# Designing a minibinder against cilia and flagella associated protein 20

The target was cilia and flagella associated protein 20 from Bilateria, possibly a single domain of it. Its binding site spanned several strands, their adjoining loops and a helical patch.

Target sequence: VRNGHIKRITDNDIQSLVLEIEGTNVSTTYITCPADPKKTLGIKLPFLVMIIKNLKKYFTFEVQVLDDKNVRRRFRASNYQSTTRVKPFICTMPMRLDDGWNQIQFNLSDFTRRAYGTNYIETLRVQIHANCRIRRVYFSDRLYSEDELPAEFRLYLPVQNKAK

Starting minibinder, 79 residues: ELRPASPLSFPASPDGRPYVFIFLRDMRAGPGGRPRFAVLEFEVSEVPASASDAEVERIARRYARRLRRRIAELEAARQ

This is the structural model for those sequences.
């Protein structure tokens, strides 16, 4: 706890509450979903979208999927990884963040096919490490344009949203 | 519909431990009634280090009820 924190804070750039995950040891400062290693999410929506803020520190994200060969494949993305490396159960890849808030979009079906030659079945686990601020993490059946998204998914909330 | 994804915890501290409760929220029906979105909803709480599994579950259920109310308000505002 002293070497890091997880808090809901107000981000000054977007004037909204966000989740902040910060710590000096990236490998031990994380949230994982589900917490119980014997449980899985069971999400069958192949697009994973994250709205996260770059804190100009190391950042890592993992998602584990089940493919049609019944193999659990983990995709790990970090901003300190320089090359993509594919191993039987884990694929590590670079993820570059711009300054400020980023929309990161993963096509998990595409990743699974390209890395392993297999078909995505479902998402089993999401794990998010320090260091970032998180506005939203969601899965969808396809990528949607900004006009198609619910207003609550926007980076900035509409004026008067809290008054309703 | 709202489905719990399971509570998370950090290593314990003297005052307790922060939990990040994560709920899976299905949104908008697509073909065949399947959701178009599954959203992770995060809630942070301090939980005593001595808390039993049952106590943690009760806290999680309280946050789930609050989140359901907030979701209902958002959906009503969209109509």
């Amino acid at each position: 706890v002293r070497n890091g924190h997880i808090k809901r804070i107000t981000d000054n750039d977007i004037q909204s509450l966000v989740l902040e995950i910060e710590g000096t040891n990236v490998s031990t400062t994380y949230i994982t979903c589900p917490a119980d290693p014997k449980k899985t999410l069971g999400i069958k929506l192949p697009f994973l979208v994250m709205i996260i803020k770059n804190l100009k520190k190391y950042f890592t994200f993992e998602v584990q999927v089940l493919d049609d060969k019944n193999v659990r494949r983990r995709f790990r993305a970090s901003n300190y990884q320089s090359t993509t490396r594919v191993k039987p159960f884990i694929c590590t890849m670079p993820m570059r963040l711009d300054d400020g808030w980023n929309q990161i979009q993963f096509n998990l079906s595409d990743f699974t096919r390209r890395a392993y030659g297999t078909n995505y079945i479902e998402t089993l686990r999401v794990q998010i490490h320090a260091n970032c601020r998180i506005r939203r993490v969601y899965f969808s059946d396809r990528l949607y344009s900004e006009d198609e998204l619910p207003a609550e998914f926007r980076l900035y909330l509409p004026v008067q949203n809290k008054a309703k | 519909e709202l489905r719990p994804a399971s509570p998370l915890s950090f290593p314990a501290s003297p005052d307790g431990r922060p939990y990040v409760f994560i709920f899976l929220r299905d949104m908008r029906a697509g073909p065949g009634g399947r959701p178009r979105f599954a959203v992770l909803e995060f809630e942070v709480s301090e939980v005593p280090a001595s808390a039993s599994d049952a106590e943690v579950e009760r806290i999680a259920r309280r946050y789930a009820r609050r989140l359901r109310r907030r979701i209902a308000e958002l959906e009503a505002a969209r109509q």

The binder's third strand paired with the target backbone at Val137, Phe139 and Asp141, while its first two strands covered target Ile6, Ile31 and Cys33. All structures and binding effects were model predictions, and experiments might show otherwise. Each step mutated the parent sequence, meaning the best binder so far.

## The first and second strands

Step 1 introduced Ser6Phe and Pro7Arg in the first strand and outperformed the start in silico, becoming the parent sequence. Both new residues only grazed target Ala35. Binder Glu41 no longer sat near target Glu152, which may have eased repulsion, but neither mutation could be credited alone.

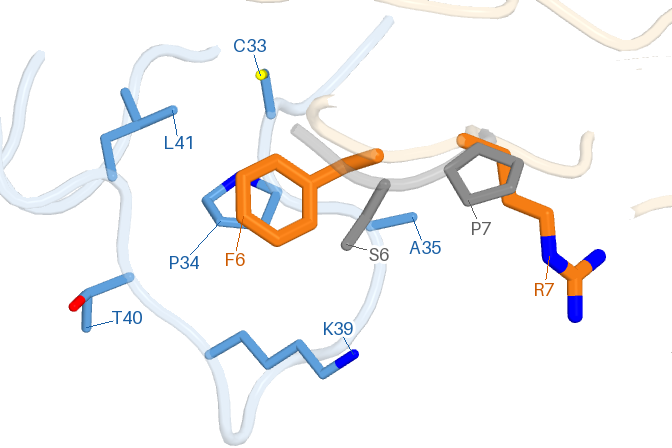
Ser6Phe and Pro7Arg near target Cys33, Pro34 and Ala35, with old side chains gray, new ones orange and target residues blue. Only one of the repeated predictions is pictured each time, with dashes for its possible hydrogen bonds; a bond that most other predictions lack is treated as absent in the text.

Step 2, Leu24Phe in the second strand with Pro35Ala in the third, was predicted to be damaging. Leucine had rested on target Ile43, and the ring also reached Cys33, Leu41 and Phe139. However, binder Phe42 lost target Val137 and Ala35 made no lasting contact, so local gains may have cost fit elsewhere.

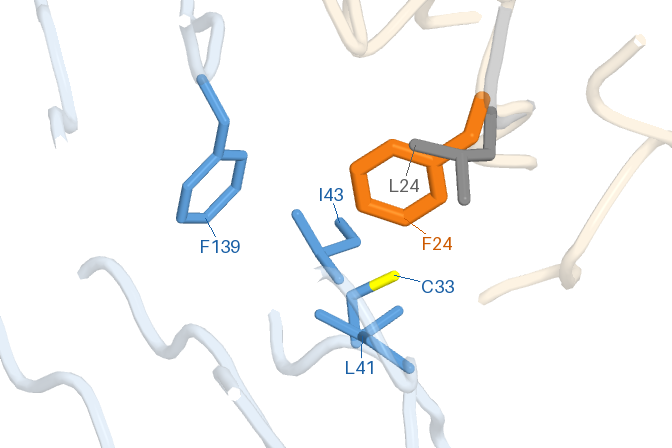
Leu24Phe with target Cys33, Leu41, Ile43 and Phe139.

Leu8Val and Met27Ala underperformed in silico in step 3. Binder position 8 had little contact either way, whereas methionine had lain against target Pro150 and Phe153. Alanine reached neither, making lost hydrophobic packing the likelier cause.

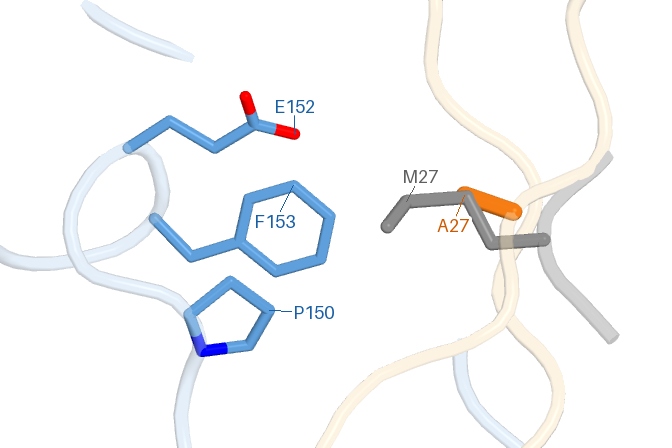
Met27Ala with target Pro150, Glu152 and Phe153.

## The third strand and its neighbors

Step 4 paired Arg25His with Val44Asp and was predicted to be damaging. Histidine lost arginine's salt bridge to target Glu152. At position 44, aspartate kept valine's contact with target Arg8 but not Lys7. The pose also shifted, obscuring each mutation's share.

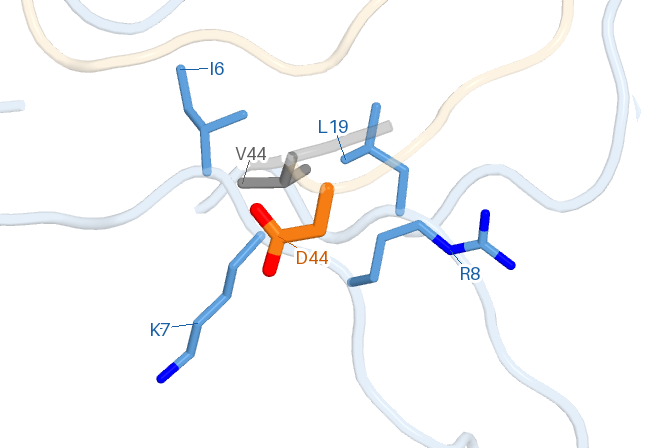
Val44Asp with target Ile6, Lys7 and Arg8.

In step 5, Pro35Arg, Arg36Asn and Ala38Ile were predicted to be tolerated, roughly matching the parent sequence without replacing it. Arg35 reached target Tyr144 and Glu148, Asn36 added hydrogen bonding to target Asp141, and Ile38 extended to target Leu45. Repulsion may have offset these gains, since binder Arg35 approached target Arg142 and binder Glu41 approached target Glu152.

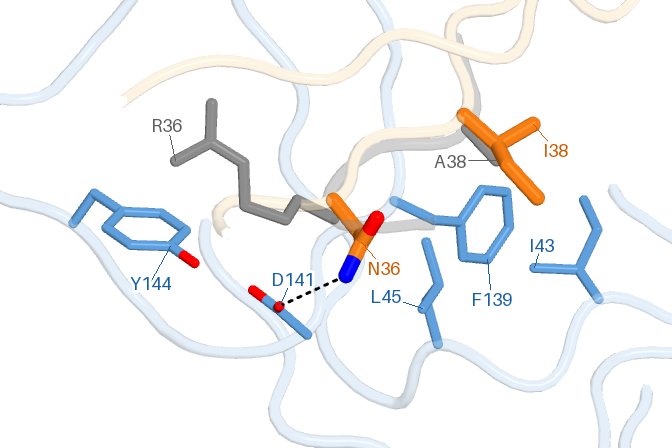
Arg36Asn and Ala38Ile with target Ile43, Leu45, Phe139 and Asp141.

Step 6, combining Leu24Val, Pro35Ser and Arg36Lys, performed about level in silico and was not kept. Valine loosened the contact with target Ile43, while serine met target Leu45 and lysine met target Tyr144. The backbone bond to target Asp141 survived again, which may explain why position 36 accepted different side chains.

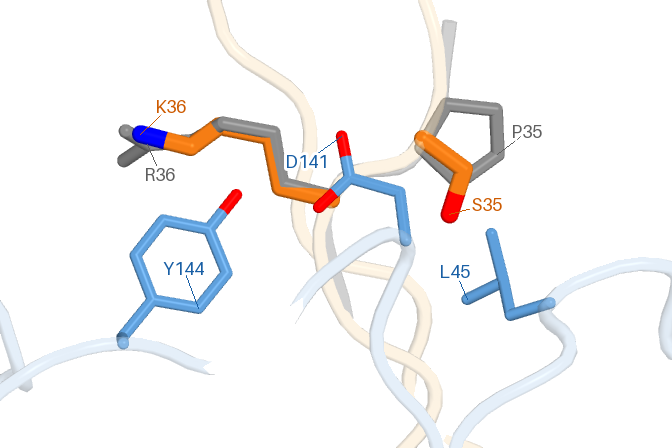
Arg36Lys and Pro35Ser with target Leu45, Asp141 and Tyr144.

With Phe6Lys and Val44Ile, step 7 underperformed in silico. Lysine settled against target Ala35, and isoleucine added target Ile6. Electrostatics may have outweighed that packing: binder Glu43 lost its salt bridge to target Arg8, and binder Glu41 again neared target Glu152.

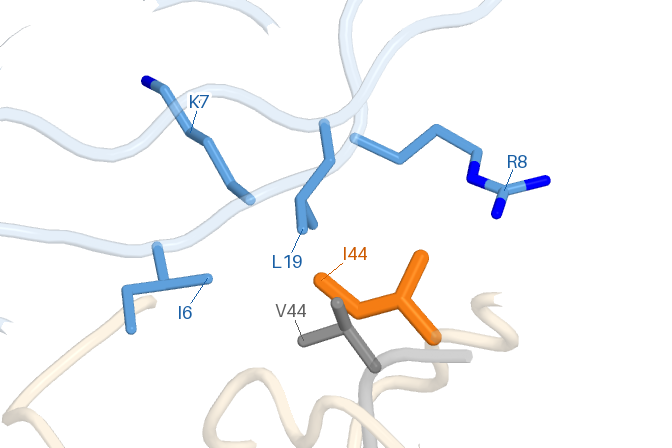
Val44Ile with target Ile6, Lys7 and Arg8.

Step 8 placed Val20Pro in the second strand and Glu75Asp and Arg78Met in the helix, a set predicted to be damaging. Proline retained valine's contacts with target Ile6 and Ile31, and the helix positions stayed marginal. The contacts did not explain the decline, although proline lacks a backbone hydrogen-bond donor and generally suits strands poorly.

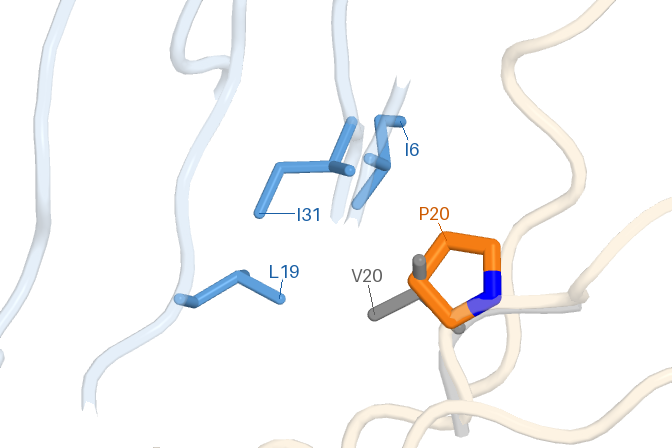
Val20Pro with target Ile6, Leu19 and Ile31.

Leu40Asp and Phe42Leu, both in the third strand, were predicted to be severely damaging in step 9. Leu40 had lain against target Val137 and bonded to its backbone, while Phe42 had covered target Leu19, Ile31 and Val137. Afterward, the binder could not be placed reliably. Burying a charge while removing an aromatic ring plausibly undermined this hydrophobic patch, though the effects were not separated.

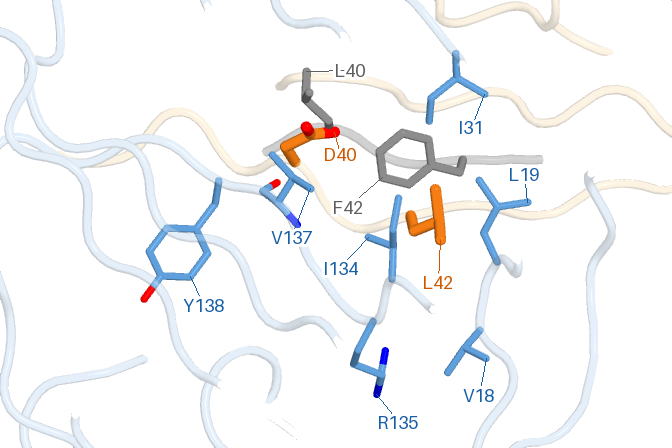
Phe42Leu and Leu40Asp with target Leu19, Ile31 and Val137.

Step 10 brought Arg7Ile, Phe42Trp and Glu43Leu together and underperformed in silico. Isoleucine gained contacts along target Ile31 to Cys33. Tryptophan kept target Leu19 but traded Ile31 and Val137 for Ile134 to Arg136, suggesting a poorer fit for the larger ring. Leucine also forfeited the salt bridge to target Arg8.

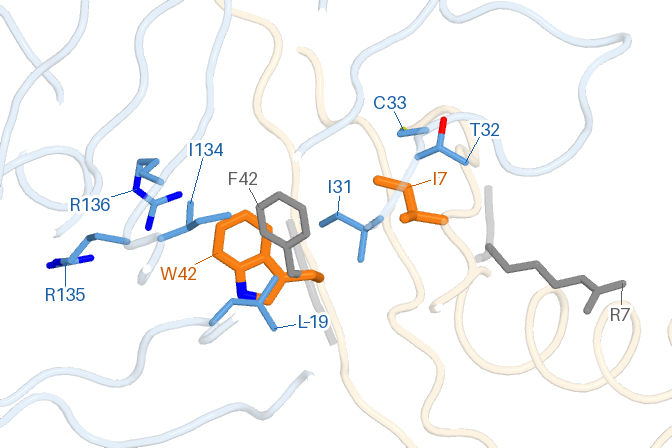
Phe42Trp and Arg7Ile with target Leu19, Ile31, Cys33 and Ile134.

## The target's loops and hydrophobic face

In step 11, Phe6Ser, Pro35Arg and Arg78Asn outperformed the parent sequence by a wide margin in silico, and all were carried forward. Where phenylalanine had only brushed target Ala35, the restored serine hydrogen-bonded to the backbone of target Thr32 and Ala35 and nestled against Cys33 and Pro34. A small hydroxyl can approach backbone groups that a ring cannot. Arg35 met target Tyr144 and bonded to the Glu148 backbone, while Asn78 bonded to target Glu152. The gain belonged to the combination.

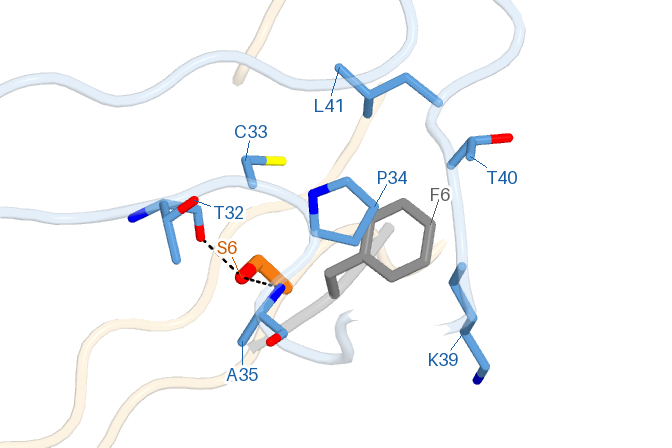
Phe6Ser with target Thr32, Cys33, Pro34 and Ala35.

Ile22Trp, Phe42Ser and Leu74Trp underperformed heavily in silico in step 12. The tryptophans added target Ile31 and Ala151, respectively, but serine exchanged phenylalanine's hydrophobic contacts for hydrogen bonds to target Arg8. Binder Ser6 and Asn78 also lost bonds to target Ala35 and Glu152. Every replacement of Phe42 had accompanied a decline, implicating that ring without isolating it.

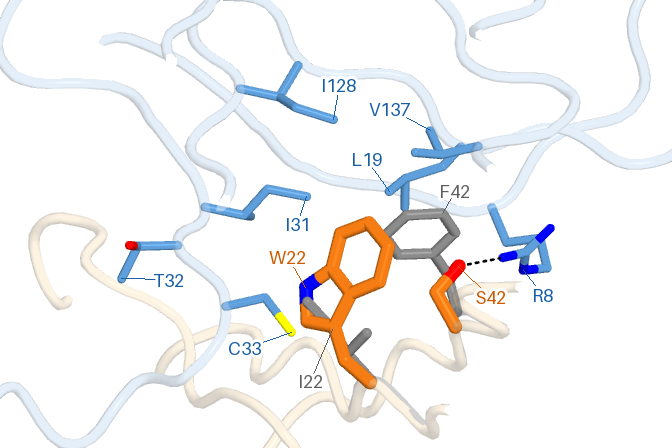
Phe42Ser and Ile22Trp with target Arg8, Leu19, Ile31 and Cys33.

Step 13, with Ala29Val, Arg35Val and Ala38Arg, was predicted to be tolerated, but offered no gain and was not kept. Val29 made no lasting contact, and Arg38 added target Leu45 while preserving the backbone bond to Phe139. Val35 gave up target Tyr144 and Glu148, suggesting that arginine there was dispensable or its loss compensated.

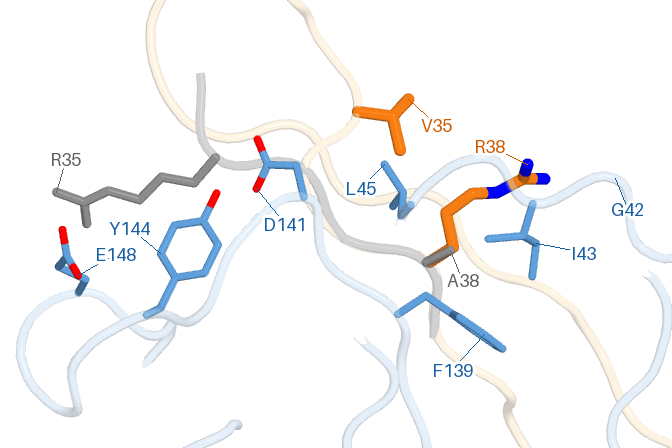
Ala38Arg and Arg35Val with target Leu45, Phe139, Tyr144 and Glu148.

## The binder's amino-terminal region

Ala5Glu and Val20Ala were predicted to be damaging in step 14. Glutamate lost alanine's light contacts around target Pro34, while shortening position 20 released target Ile6. Binder Ser6 also lost its bond to target Thr32, and binder Leu8 left target Ala35, consistent with a loosened first strand.

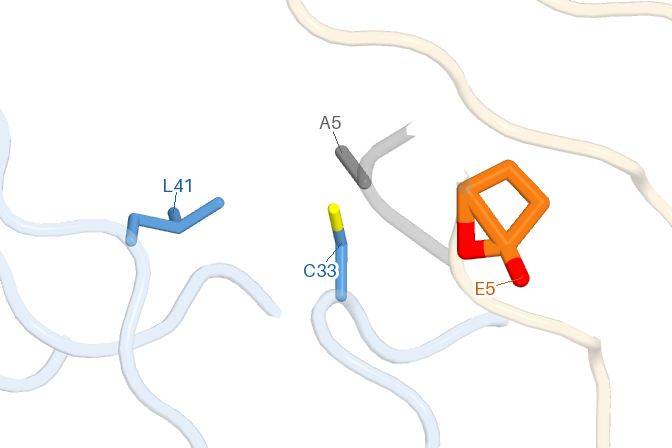
Ala5Glu with target Cys33 and Leu41.

Step 15 combined Ala5Thr with Leu8Lys and greatly underperformed in silico. In this parent sequence Leu8 had leaned on target Ile31 and Ala35, but neither new residue held a contact. A charged lysine probably suited that nonpolar surface poorly. Farther away, binder Arg36 lost its contact with target Leu45.

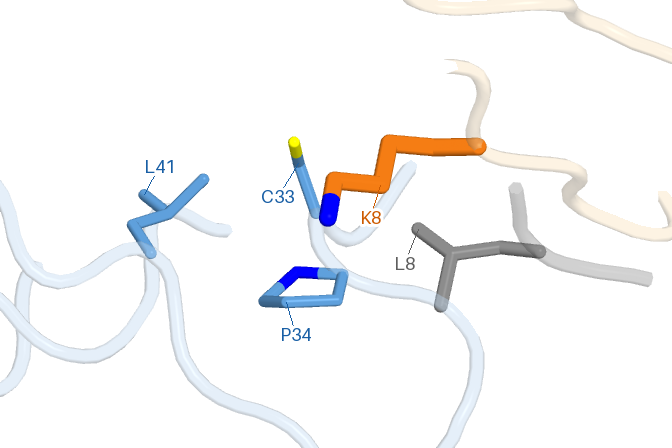
Leu8Lys with target Cys33, Pro34 and Leu41, the old binder superimposed on the new pose.

In step 16, Pro4Leu, Gly16Tyr and Asp53Glu were predicted to be advantageous and entered the parent sequence. These positions, in the first strand, second strand and helix, had no persistent target contact before or after, and binder Asn78 lost its bond to target Glu152. The contacts left this gain unexplained.

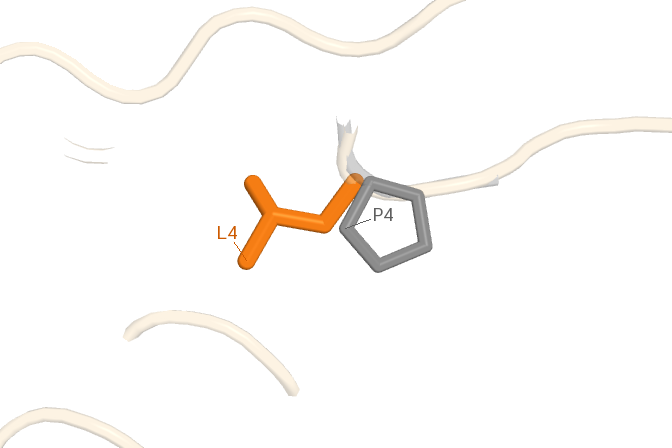
Pro4Leu, with no target residue near enough to draw.

## The flanks of the site

Step 17, comprising Ala29Trp, Phe37Trp and Ala38Gly, underperformed in silico. Trp29 gained contacts with target Glu148 to Pro150, and Trp37 kept phenylalanine's partners, including target Tyr138, Tyr144 and Phe153. Glycine retained the backbone pairing but lost target Ile43, which alanine, isoleucine and arginine had all reached. That loss, added flexibility or tryptophan's bulk could have been responsible.

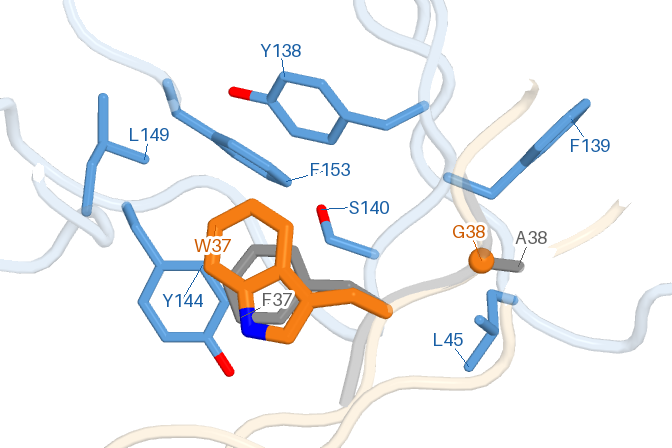
Phe37Trp and Ala38Gly with target Tyr138, Phe139, Tyr144 and Phe153.

Ala5Gly, Leu8Asp and Phe10Leu were predicted to be strongly damaging in step 18. Glycine remained marginal, aspartate abandoned target Ile31, Thr32 and Ala35 to bond with Tyr30, and Leu10 lost target Ile6. Binder Ser6 also lost much of its hold. As in step 15, a charge at position 8 accompanied a large decline, suggesting a need for hydrophobic packing there.

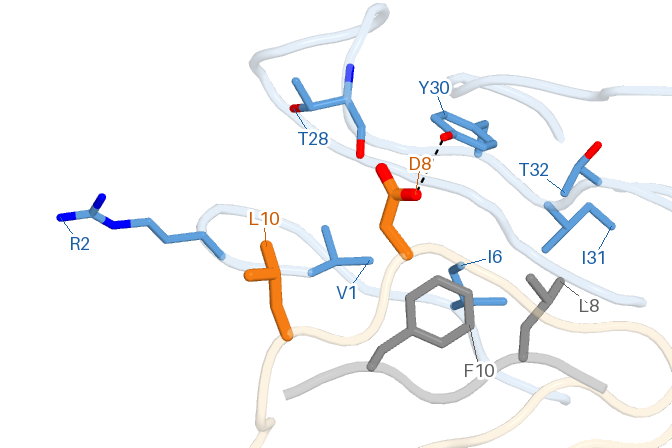
Phe10Leu and Leu8Asp with target Ile6, Tyr30, Ile31 and Thr32.

## The whole interface

The best design came from step 16 and far outperformed the start in silico. It carried Pro4Leu, Pro7Arg, Gly16Tyr, Pro35Arg, Asp53Glu and Arg78Asn, with Ser6 restored.

Final sequence: ELRLASRLSFPASPDYRPYVFIFLRDMRAGPGGRRRFAVLEFEVSEVPASASEAEVERIARRYARRLRRRIAELEAANQ

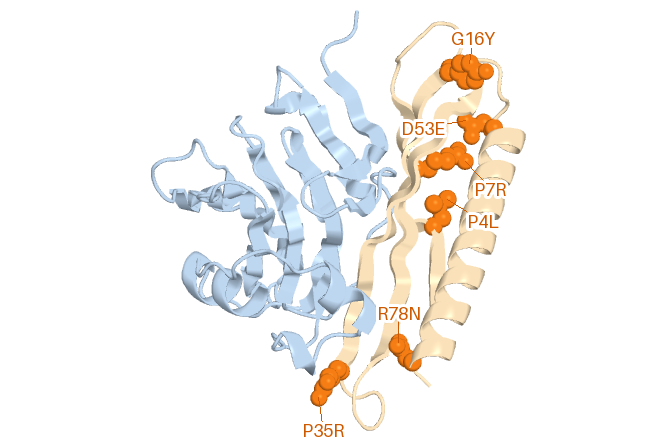
The final complex, with the target pale blue, the binder pale orange and side chains differing from the start as orange spheres.

Because mutations came in groups, individual preferences remained inferences. The predictions favored a third strand paired to the target backbone through binder positions 36, 38 and 40, with hydrophobic Leu40, Phe42 over target Leu19, Ile31 and Val137, and Phe37 among the target's aromatics. Around that core, they favored a small hydrogen-bonding serine at binder position 6, nonpolar side chains at 8, 10, 20 and 27, and salt bridges from Arg25 and Glu43 to target Glu152 and Arg8. Binder positions 35, 36 and 38 accepted varied side chains. The predictions disfavored designs with charges at binder positions 8 or 40, proline at 20, glycine at 38 or a replacement for Phe42, even when new contacts appeared elsewhere.